Q: How does a small protein hold on to a surface that mixes an exposed strand edge, greasy side chains and charged groups? The target is a head-tail adaptor protein from Rhodobacterales, possibly just one domain of it, and the binder has 63 residues.

Target: MSLPRLTHQMILEDPVRTDDGAGGYVTTWQPLGSLFADVKSGTGRQSGDLVATLSKNTVRVIVRAAVVGAPSRPKAGQRFREGQSTFRIDAVAPFDRGAHYLTCFAVEEAVV

Starting binder: MRRPRLLWVDAPARTEAEEEEWRRAARALGVVRVRRPRPGFLVFEYDASNPEAALRFQNFLDR

The predicted pose of the binder on its target:
């Protein structure tokens, strides 16, 4: 297993819910800070057709391990932003057996 | 929204000697603040407007 190459600078964003005045809410995204990451394909699949797909792209975003509770530790429900691309985090787990990195299982938001 | 000001480099360390070595390198490379939320876990905080300094420190860690 080669070491991750953390060459992507990403902004970690947290969802903020605000009442919409009609019994629902609107989610906005508050940037918390930046970190370096490696982005690898998760379980990416293409449709059997050669036409462009609308399905979200799954990725693994590898970052340095932060202690649980630290503001720099990504959590499910947050997202990473790199320019116009966003990656919604579904789960966080250790990278391989090392204590030095985390894998964030994420989905890149589709562009139609 | 506000642009974030901090760029974090999280680094778990195996020994206190490693912690001190990394603090020294980070200071030489322009770290703003080093936090230690628990023993063996350091967070090196860099100014996000100067990512080159943080990148150089990360490269030091990965050597």
């Amino acid at each position: 297993m080669s070491l991750p190459r953390l060459t992507h600078q990403m902004i970690l964003e947290d969802p903020v819910r605000t009442d919409d005045g009609a019994g629902g809410y609107v989610t906005t995204w508050q940037p918390l800070g930046s970190l370096f990451a490696d982005v690898k394909s998760g379980t990416g699949r293409q449709s059997g057709d050669l036409v462009a797909t609308l399905s979200k792209n799954t990725v693994r975003v590898i970052v340095r391990a932060a202690v649980v509770g630290a503001p720099s530790r990504p959590k499910a429900g947050q997202r990473f932003r790199e320019g116009q691309s966003t990656f919604r985090i579904d789960a966080v787990a250790p990278f391989d057996r090392g204590a030095h990195y985390l894998t964030c299982f994420a989905v890149e938001e589709a562009v139609v | 929204m506000r642009r974030p000001r901090l760029l974090w480099v999280d680094a778990p360390a195996r020994t206190e000697a490693e912690e001190e070595e990394w603090r020294r390198a980070a200071r030489a490379l322009g770290v703003v603040r080093v936090r230690r939320p628990r023993p063996g876990f350091l967070v090196f905080e860099y100014d996000a407007s100067n990512p080159e300094a943080a990148l150089r420190f990360q490269n030091f860690l990965d050597r």

A: It has to satisfy backbone hydrogen bonds while matching the side chains around them. Here the binder's first strand pairs with target S34, its second helix lies over target F36 and R64, and its other strands reach target V67. All structures and outcomes here are computed, with no experimental check.

Q: The opening round makes L6H/R38K/Q58R in the binder. L6 pairs backbones with target S34, R38 touches target V67, and Q58 lies against target L6 and F36, hydrogen bonding to the former's backbone. What happens?

A: The variant is predicted to bind much worse than the start. All those contacts survive, and binder D10 adds a backbone bond to target R64, so the contacts do not explain the drop.

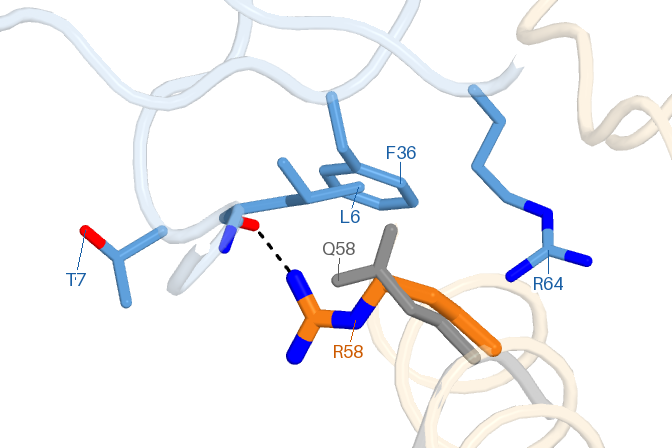
Q58R near target L6, T7, F36 and R64, with the old side chain gray, the new one orange and target residues blue. The close-ups each come from a single predicted structure, whose polar contacts are dashed; only those that persist from model to model count as bonds in the text.

Q: What about M1G/W8F/P51V? M1 has no lasting contact, and P51 grazes target Q9 and F36. W8 pairs backbones with target S34 and rests against target L12, L32, G33, P71 and S72.

A: Predicted binding is about the same, so the start stays. F8 keeps the pairing and trades target L12 for L35, while V51 meets target F36. A smaller aromatic ring seems adequate here.

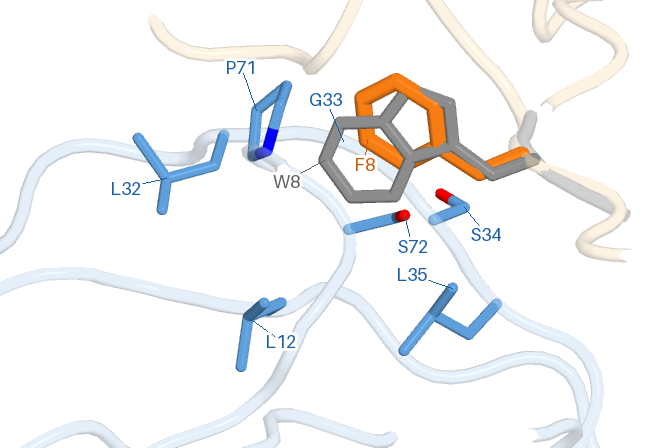
W8F among target L12, L32, G33, S34, L35, P71 and S72.

Q: Next is P4F/D10E/P51F. P4 sits against target I11, P31 and G33, D10 touches target A66 and hydrogen bonds to S72, and P51 only skims the target.

A: This is predicted to weaken binding. E10 keeps its contacts and adds target R64 and A65, and F51 remains marginal, but F4 loses its hold. Proline may fit that patch better, though the replacements are not separated.

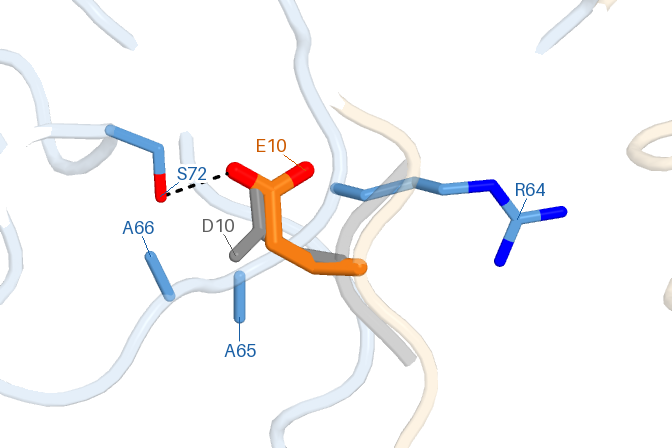
D10E beside target R64, A65, A66 and S72.

Q: And L6S/W8L/L61D? L6 and W8 both pair with target S34, and L61 leans on target R64.

A: It is predicted to bind far worse, with no reliable placement on the target. Losing nonpolar bulk at several positions may undermine both fold and interface.

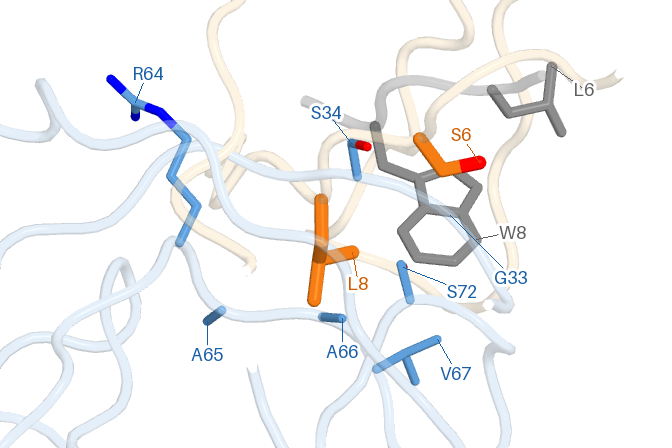
W8L and L6S laid onto the earlier pose, near target G33, S34, R64, V67 and S72.

Q: How does L7Y/F41Y fare? L7 touches target Q9, S34 and F36, and F41 touches target V67.

A: The pair is predicted to weaken binding greatly. Yet Y7 hydrogen bonds to target Q9, and Y41 to the backbone of target V67. Such bonds may not repay the cost of taking hydroxyl groups out of water.

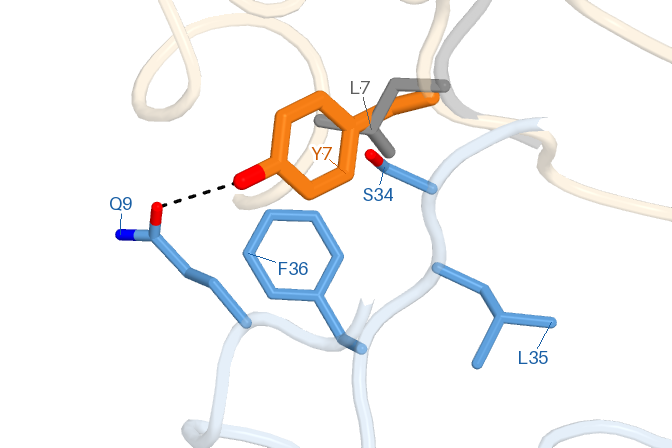
L7Y beside target Q9, S34, L35 and F36.

Q: Then comes L7I/D10N, with L7 against target Q9, S34 and F36, and D10 at target A66 and S72.

A: This is predicted to bind better and becomes the best design so far. I7 retains target S34 and F36. N10 keeps the bond to target S72 and adds bonds to the backbones of target R64 and S72. Unlike aspartate, asparagine can donate to backbone carbonyls, a plausible advantage, although I7 may contribute.

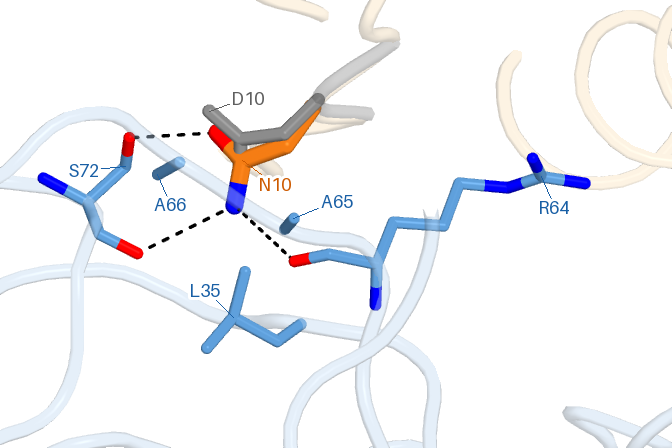
D10N among target L35, R64, A65, A66 and S72.

Q: On that design, what does N10M/F41Y do? N10 bonds to target R64 and S72, and F41 rests on target V67.

A: It is predicted to bind much worse. M10 stays close to the same residues but forms no hydrogen bonds, and Y41 merely touches target V67. The lost amide is a likely cause, though F41Y also appears in an earlier large drop.

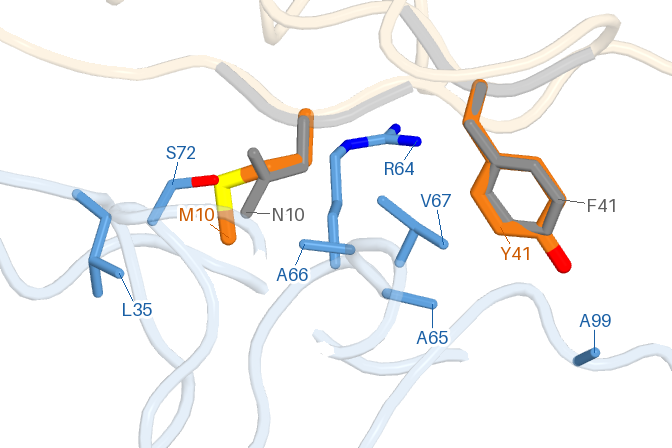
N10M and F41Y near target R64, A66, V67 and S72.

Q: And N10E alone, replacing the same amide at target R64 and S72?

A: By itself it is predicted to weaken binding sharply. E10 still bonds to the side chain of target S72 and, through its own backbone, to target R64, but the bond to the S72 backbone disappears. This spot apparently prefers a short, neutral donor.

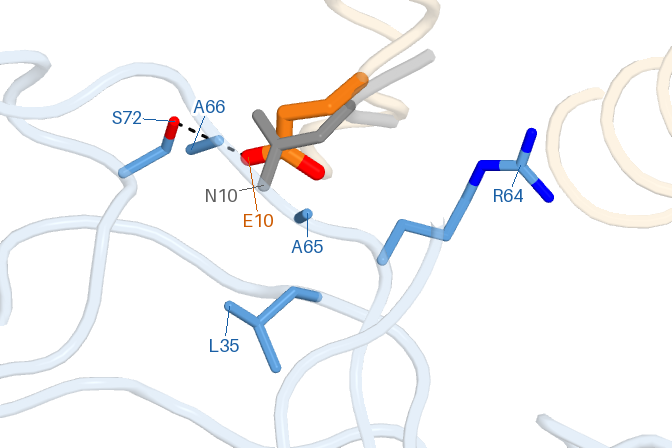
N10E beside target L35, R64, A65, A66 and S72.

Q: The next round is P37A/R38N. Both old residues touch target V67.

A: The variant is predicted to bind worse. A37 loses contact and N38 only brushes the valine, while binder P12 leaves target H100. The new side chains probably cover V67 less well.

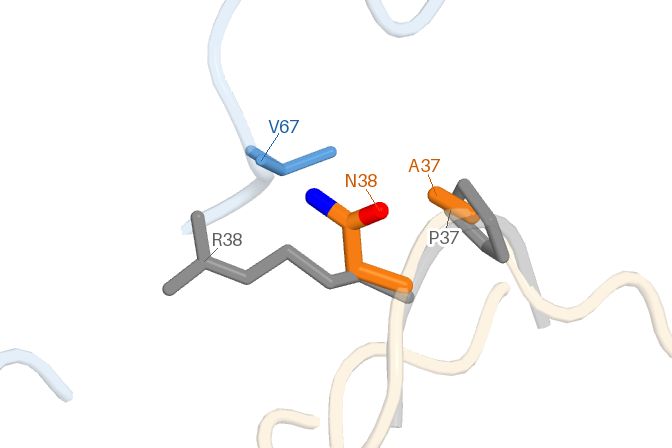
R38N and P37A near target V67.

Q: What of P4M/V9T/F41L? P4 lies on target I11, P31 and G33, V9 grazes target R64, and F41 meets target V67.

A: Predicted binding is far worse, and no dependable pose emerges. Changes at both ends of the interface might loosen it, but none can be singled out.

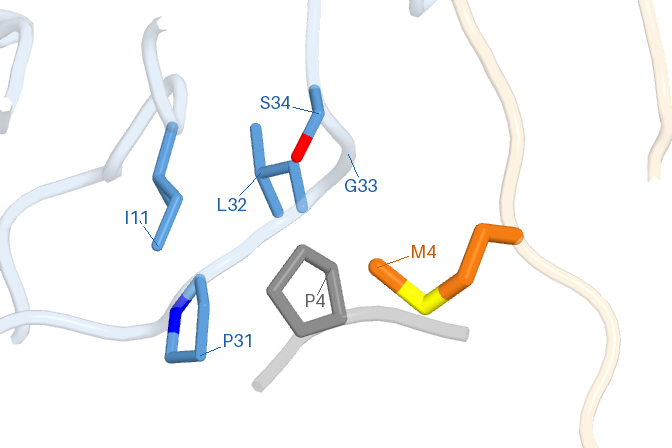
P4M laid onto the earlier pose, near target I11, P31, L32, G33 and S34.

Q: Consider L6S/W8R/Q58Y. L6 and W8 pair with target S34, W8 also covers the patch around target L35 and P71, and Q58 meets target L6 and F36.

A: These are predicted to weaken binding severely. The binder adopts a different pose, with Y58 against target G42, G44, R60 and F105, and the strand pairing is gone. Polar side chains at binder positions 6 and 8 may no longer support the original arrangement.

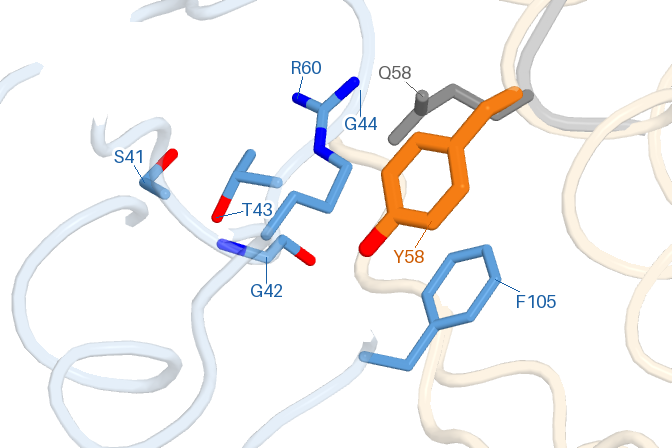
Q58Y with the old binder laid onto the new pose, near target G42, G44, R60 and F105.

Q: How about R14F? R14 sits in a loop without lasting target contact.

A: It is predicted to bind much worse, with no trustworthy placement. The contacts offer no explanation, though a greasy ring might disturb the binder's own loop.

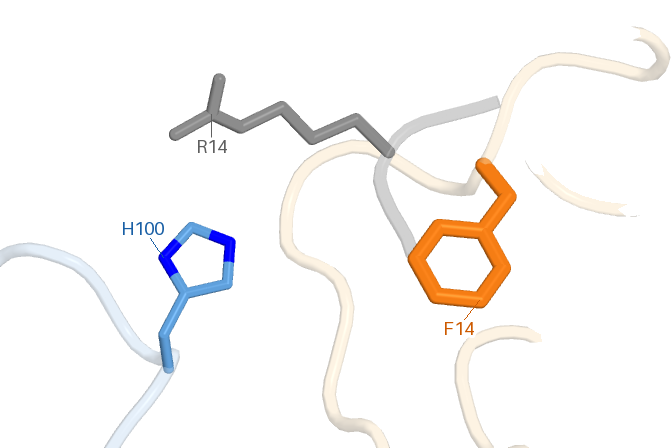
R14F laid onto the earlier pose, near target H100.

Q: And L55R, where the leucine on the second helix touches target F36?

A: That is predicted to strengthen binding, giving a new best design so far. R55 keeps F36 and hydrogen bonds to the backbone of target T7, while binder V9 also settles against F36. Arginine's long stem can plausibly cover the ring while its tip reaches a carbonyl.

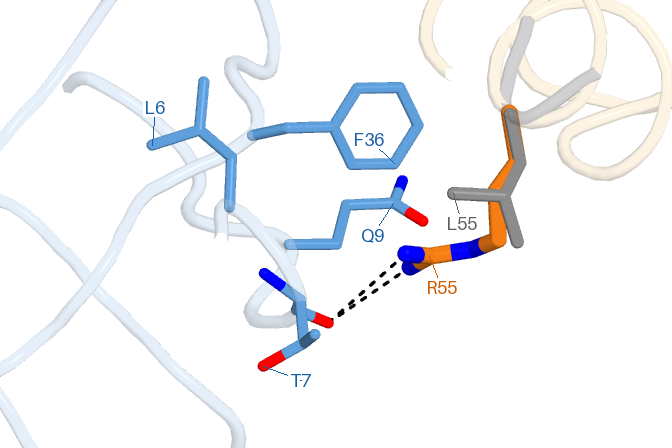
L55R beside target L6, T7, Q9 and F36.

Q: Building on that, what does Q58D do? Q58 lies against target L6 and F36 and bonds to the L6 backbone.

A: The design is predicted to bind far worse and has no reliable pose. Aspartate is shorter, cannot donate that bond and puts a charge by nonpolar residues. Arginine and tyrosine also appear here in poorer variants, so glutamine's size and neutral amide may both matter.

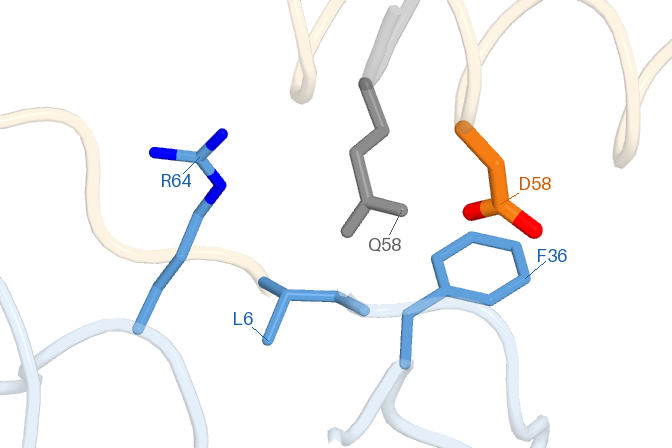
Q58D laid onto the earlier pose, near target L6, F36 and R64.

Q: Next is P4V/W8L/V9E. P4 touches target I11, P31 and G33, W8 spans target L32 to L35 plus P71 and S72, and V9 touches target F36.

A: The set is predicted to weaken binding drastically, leaving the placement uncertain. Losing the aromatic ring or putting a charge beside F36 could each be responsible, as could losing the proline.

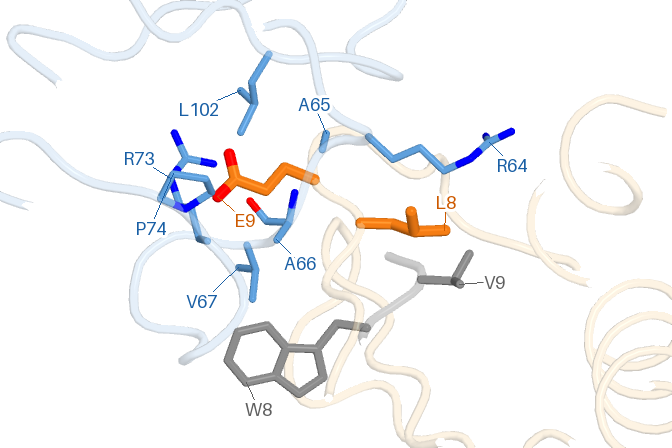
W8L and V9E laid onto the earlier pose, near target R64, A65, A66 and V67.

Q: What about M1P/P12V/P37D? M1 makes no lasting contact, P12 touches target A65 and H100, and P37 touches target V67.

A: This is predicted to bind better and is carried forward. P1 remains free, and V12 and D37 keep the same partners, so contacts do not explain the gain. Valine may suit the strand better than proline, but no replacement is isolated.

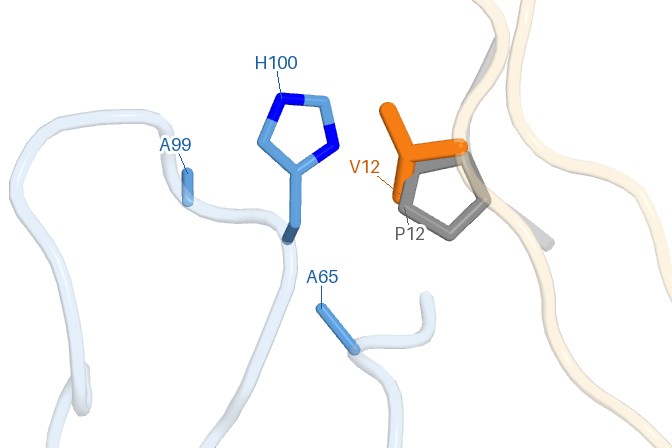
P12V beside target A65, A99 and H100.

Q: On that background comes R2P/R5K/V43T. R2 skims target P31 and R81, R5 has no lasting contact, and V43 grazes target S72.

A: Predicted binding hardly changes, and the replacements are not kept. T43 gains a hydrogen bond to target S72, while P2 and K5 stay peripheral. The new bond may only replace one to water.

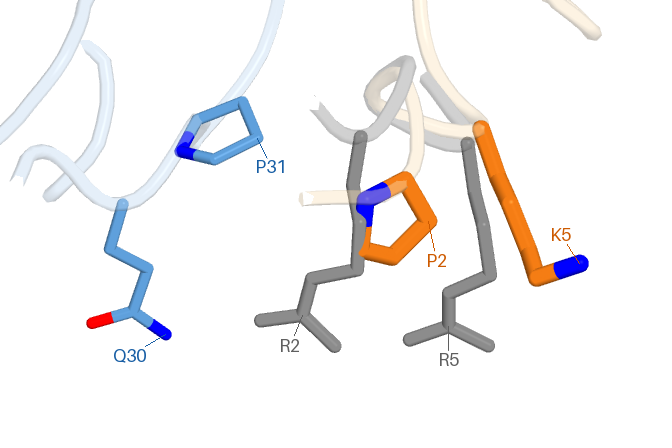
R2P and R5K near target Q30 and P31.

Q: And V12F/R35Y? V12 touches target A65 and H100, and R35 now hydrogen bonds to target S72.

A: Together they are predicted to weaken binding. F12 keeps only H100, and Y35 loses its bond and just brushes target P71. A bond from binder Q58 to target R64 also goes. The rings may fit these edges poorly.

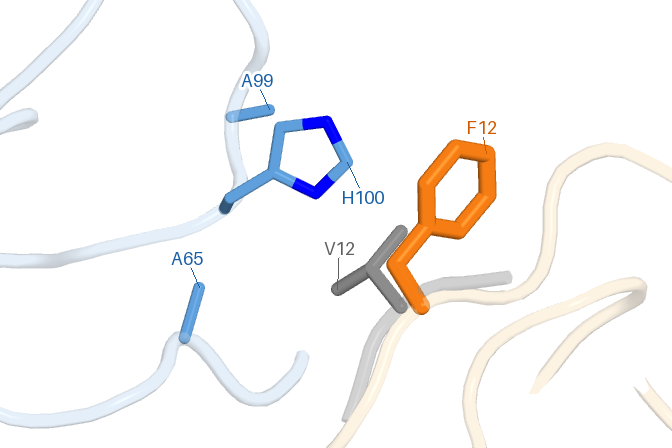
V12F beside target A65, A99 and H100.

Q: How does R2P/L6V/W22F do? R2 skims target P31 and R81, L6 pairs with target S34, and W22 has no steady partner on the target.

A: It is predicted to bind about equally well and is not kept. V6 preserves the pairing, probably because that bond uses the backbone and valine suits strands. Binder D62 gains a bond to target Y101, while binder V12 loses target A65.

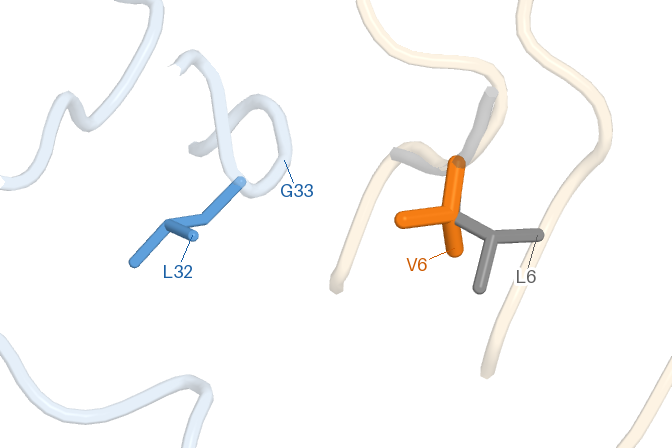
L6V near target L32 and G33.

Q: Which design comes out best overall?

A: The one carrying M1P/L7I/D10N/P12V/P37D/L55R, which is predicted to bind far better than the start, with a confidently modelled interface.

Its sequence: PRRPRLIWVNAVARTEAEEEEWRRAARALGVVRVRRDRPGFLVFEYDASNPEAARRFQNFLDR

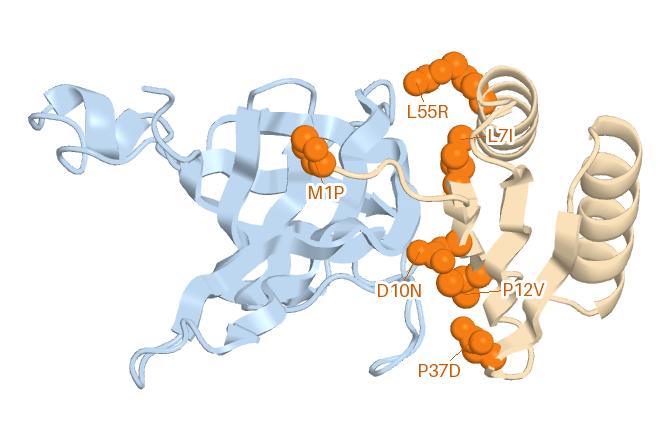
The final complex, with the target pale blue, the binder pale orange and side chains that differ from the start as orange spheres.

Q: What does this target want from a binder?

A: The predictions favor a strand that pairs with target S34 through binder positions 6 and 8, with leucine or valine at 6 and an aromatic ring at 8. They favor compact nonpolar residues at 7 and 9 against target F36, proline at 4, and valine at 12 beside target A65 and H100. Position 10 does best as asparagine, bonding to target R64 and S72.

On the helix, they favor arginine at 55 and glutamine at 58, both covering target F36 while offering hydrogen bonds. Binder L61 and the D62 salt bridge hold target R64, binder R35 bonds to target S72, and binder D37, R38 and F41 surround target V67.

The clearest things to avoid are glutamate at 10, aspartate at 58 and phenylalanine at 14, each predicted to weaken binding greatly on its own. Replacing P4 or F41, or removing the ring at 8, is also suspect, though seen only in combinations. Extra hydrogen bonds alone do not ensure better predicted binding.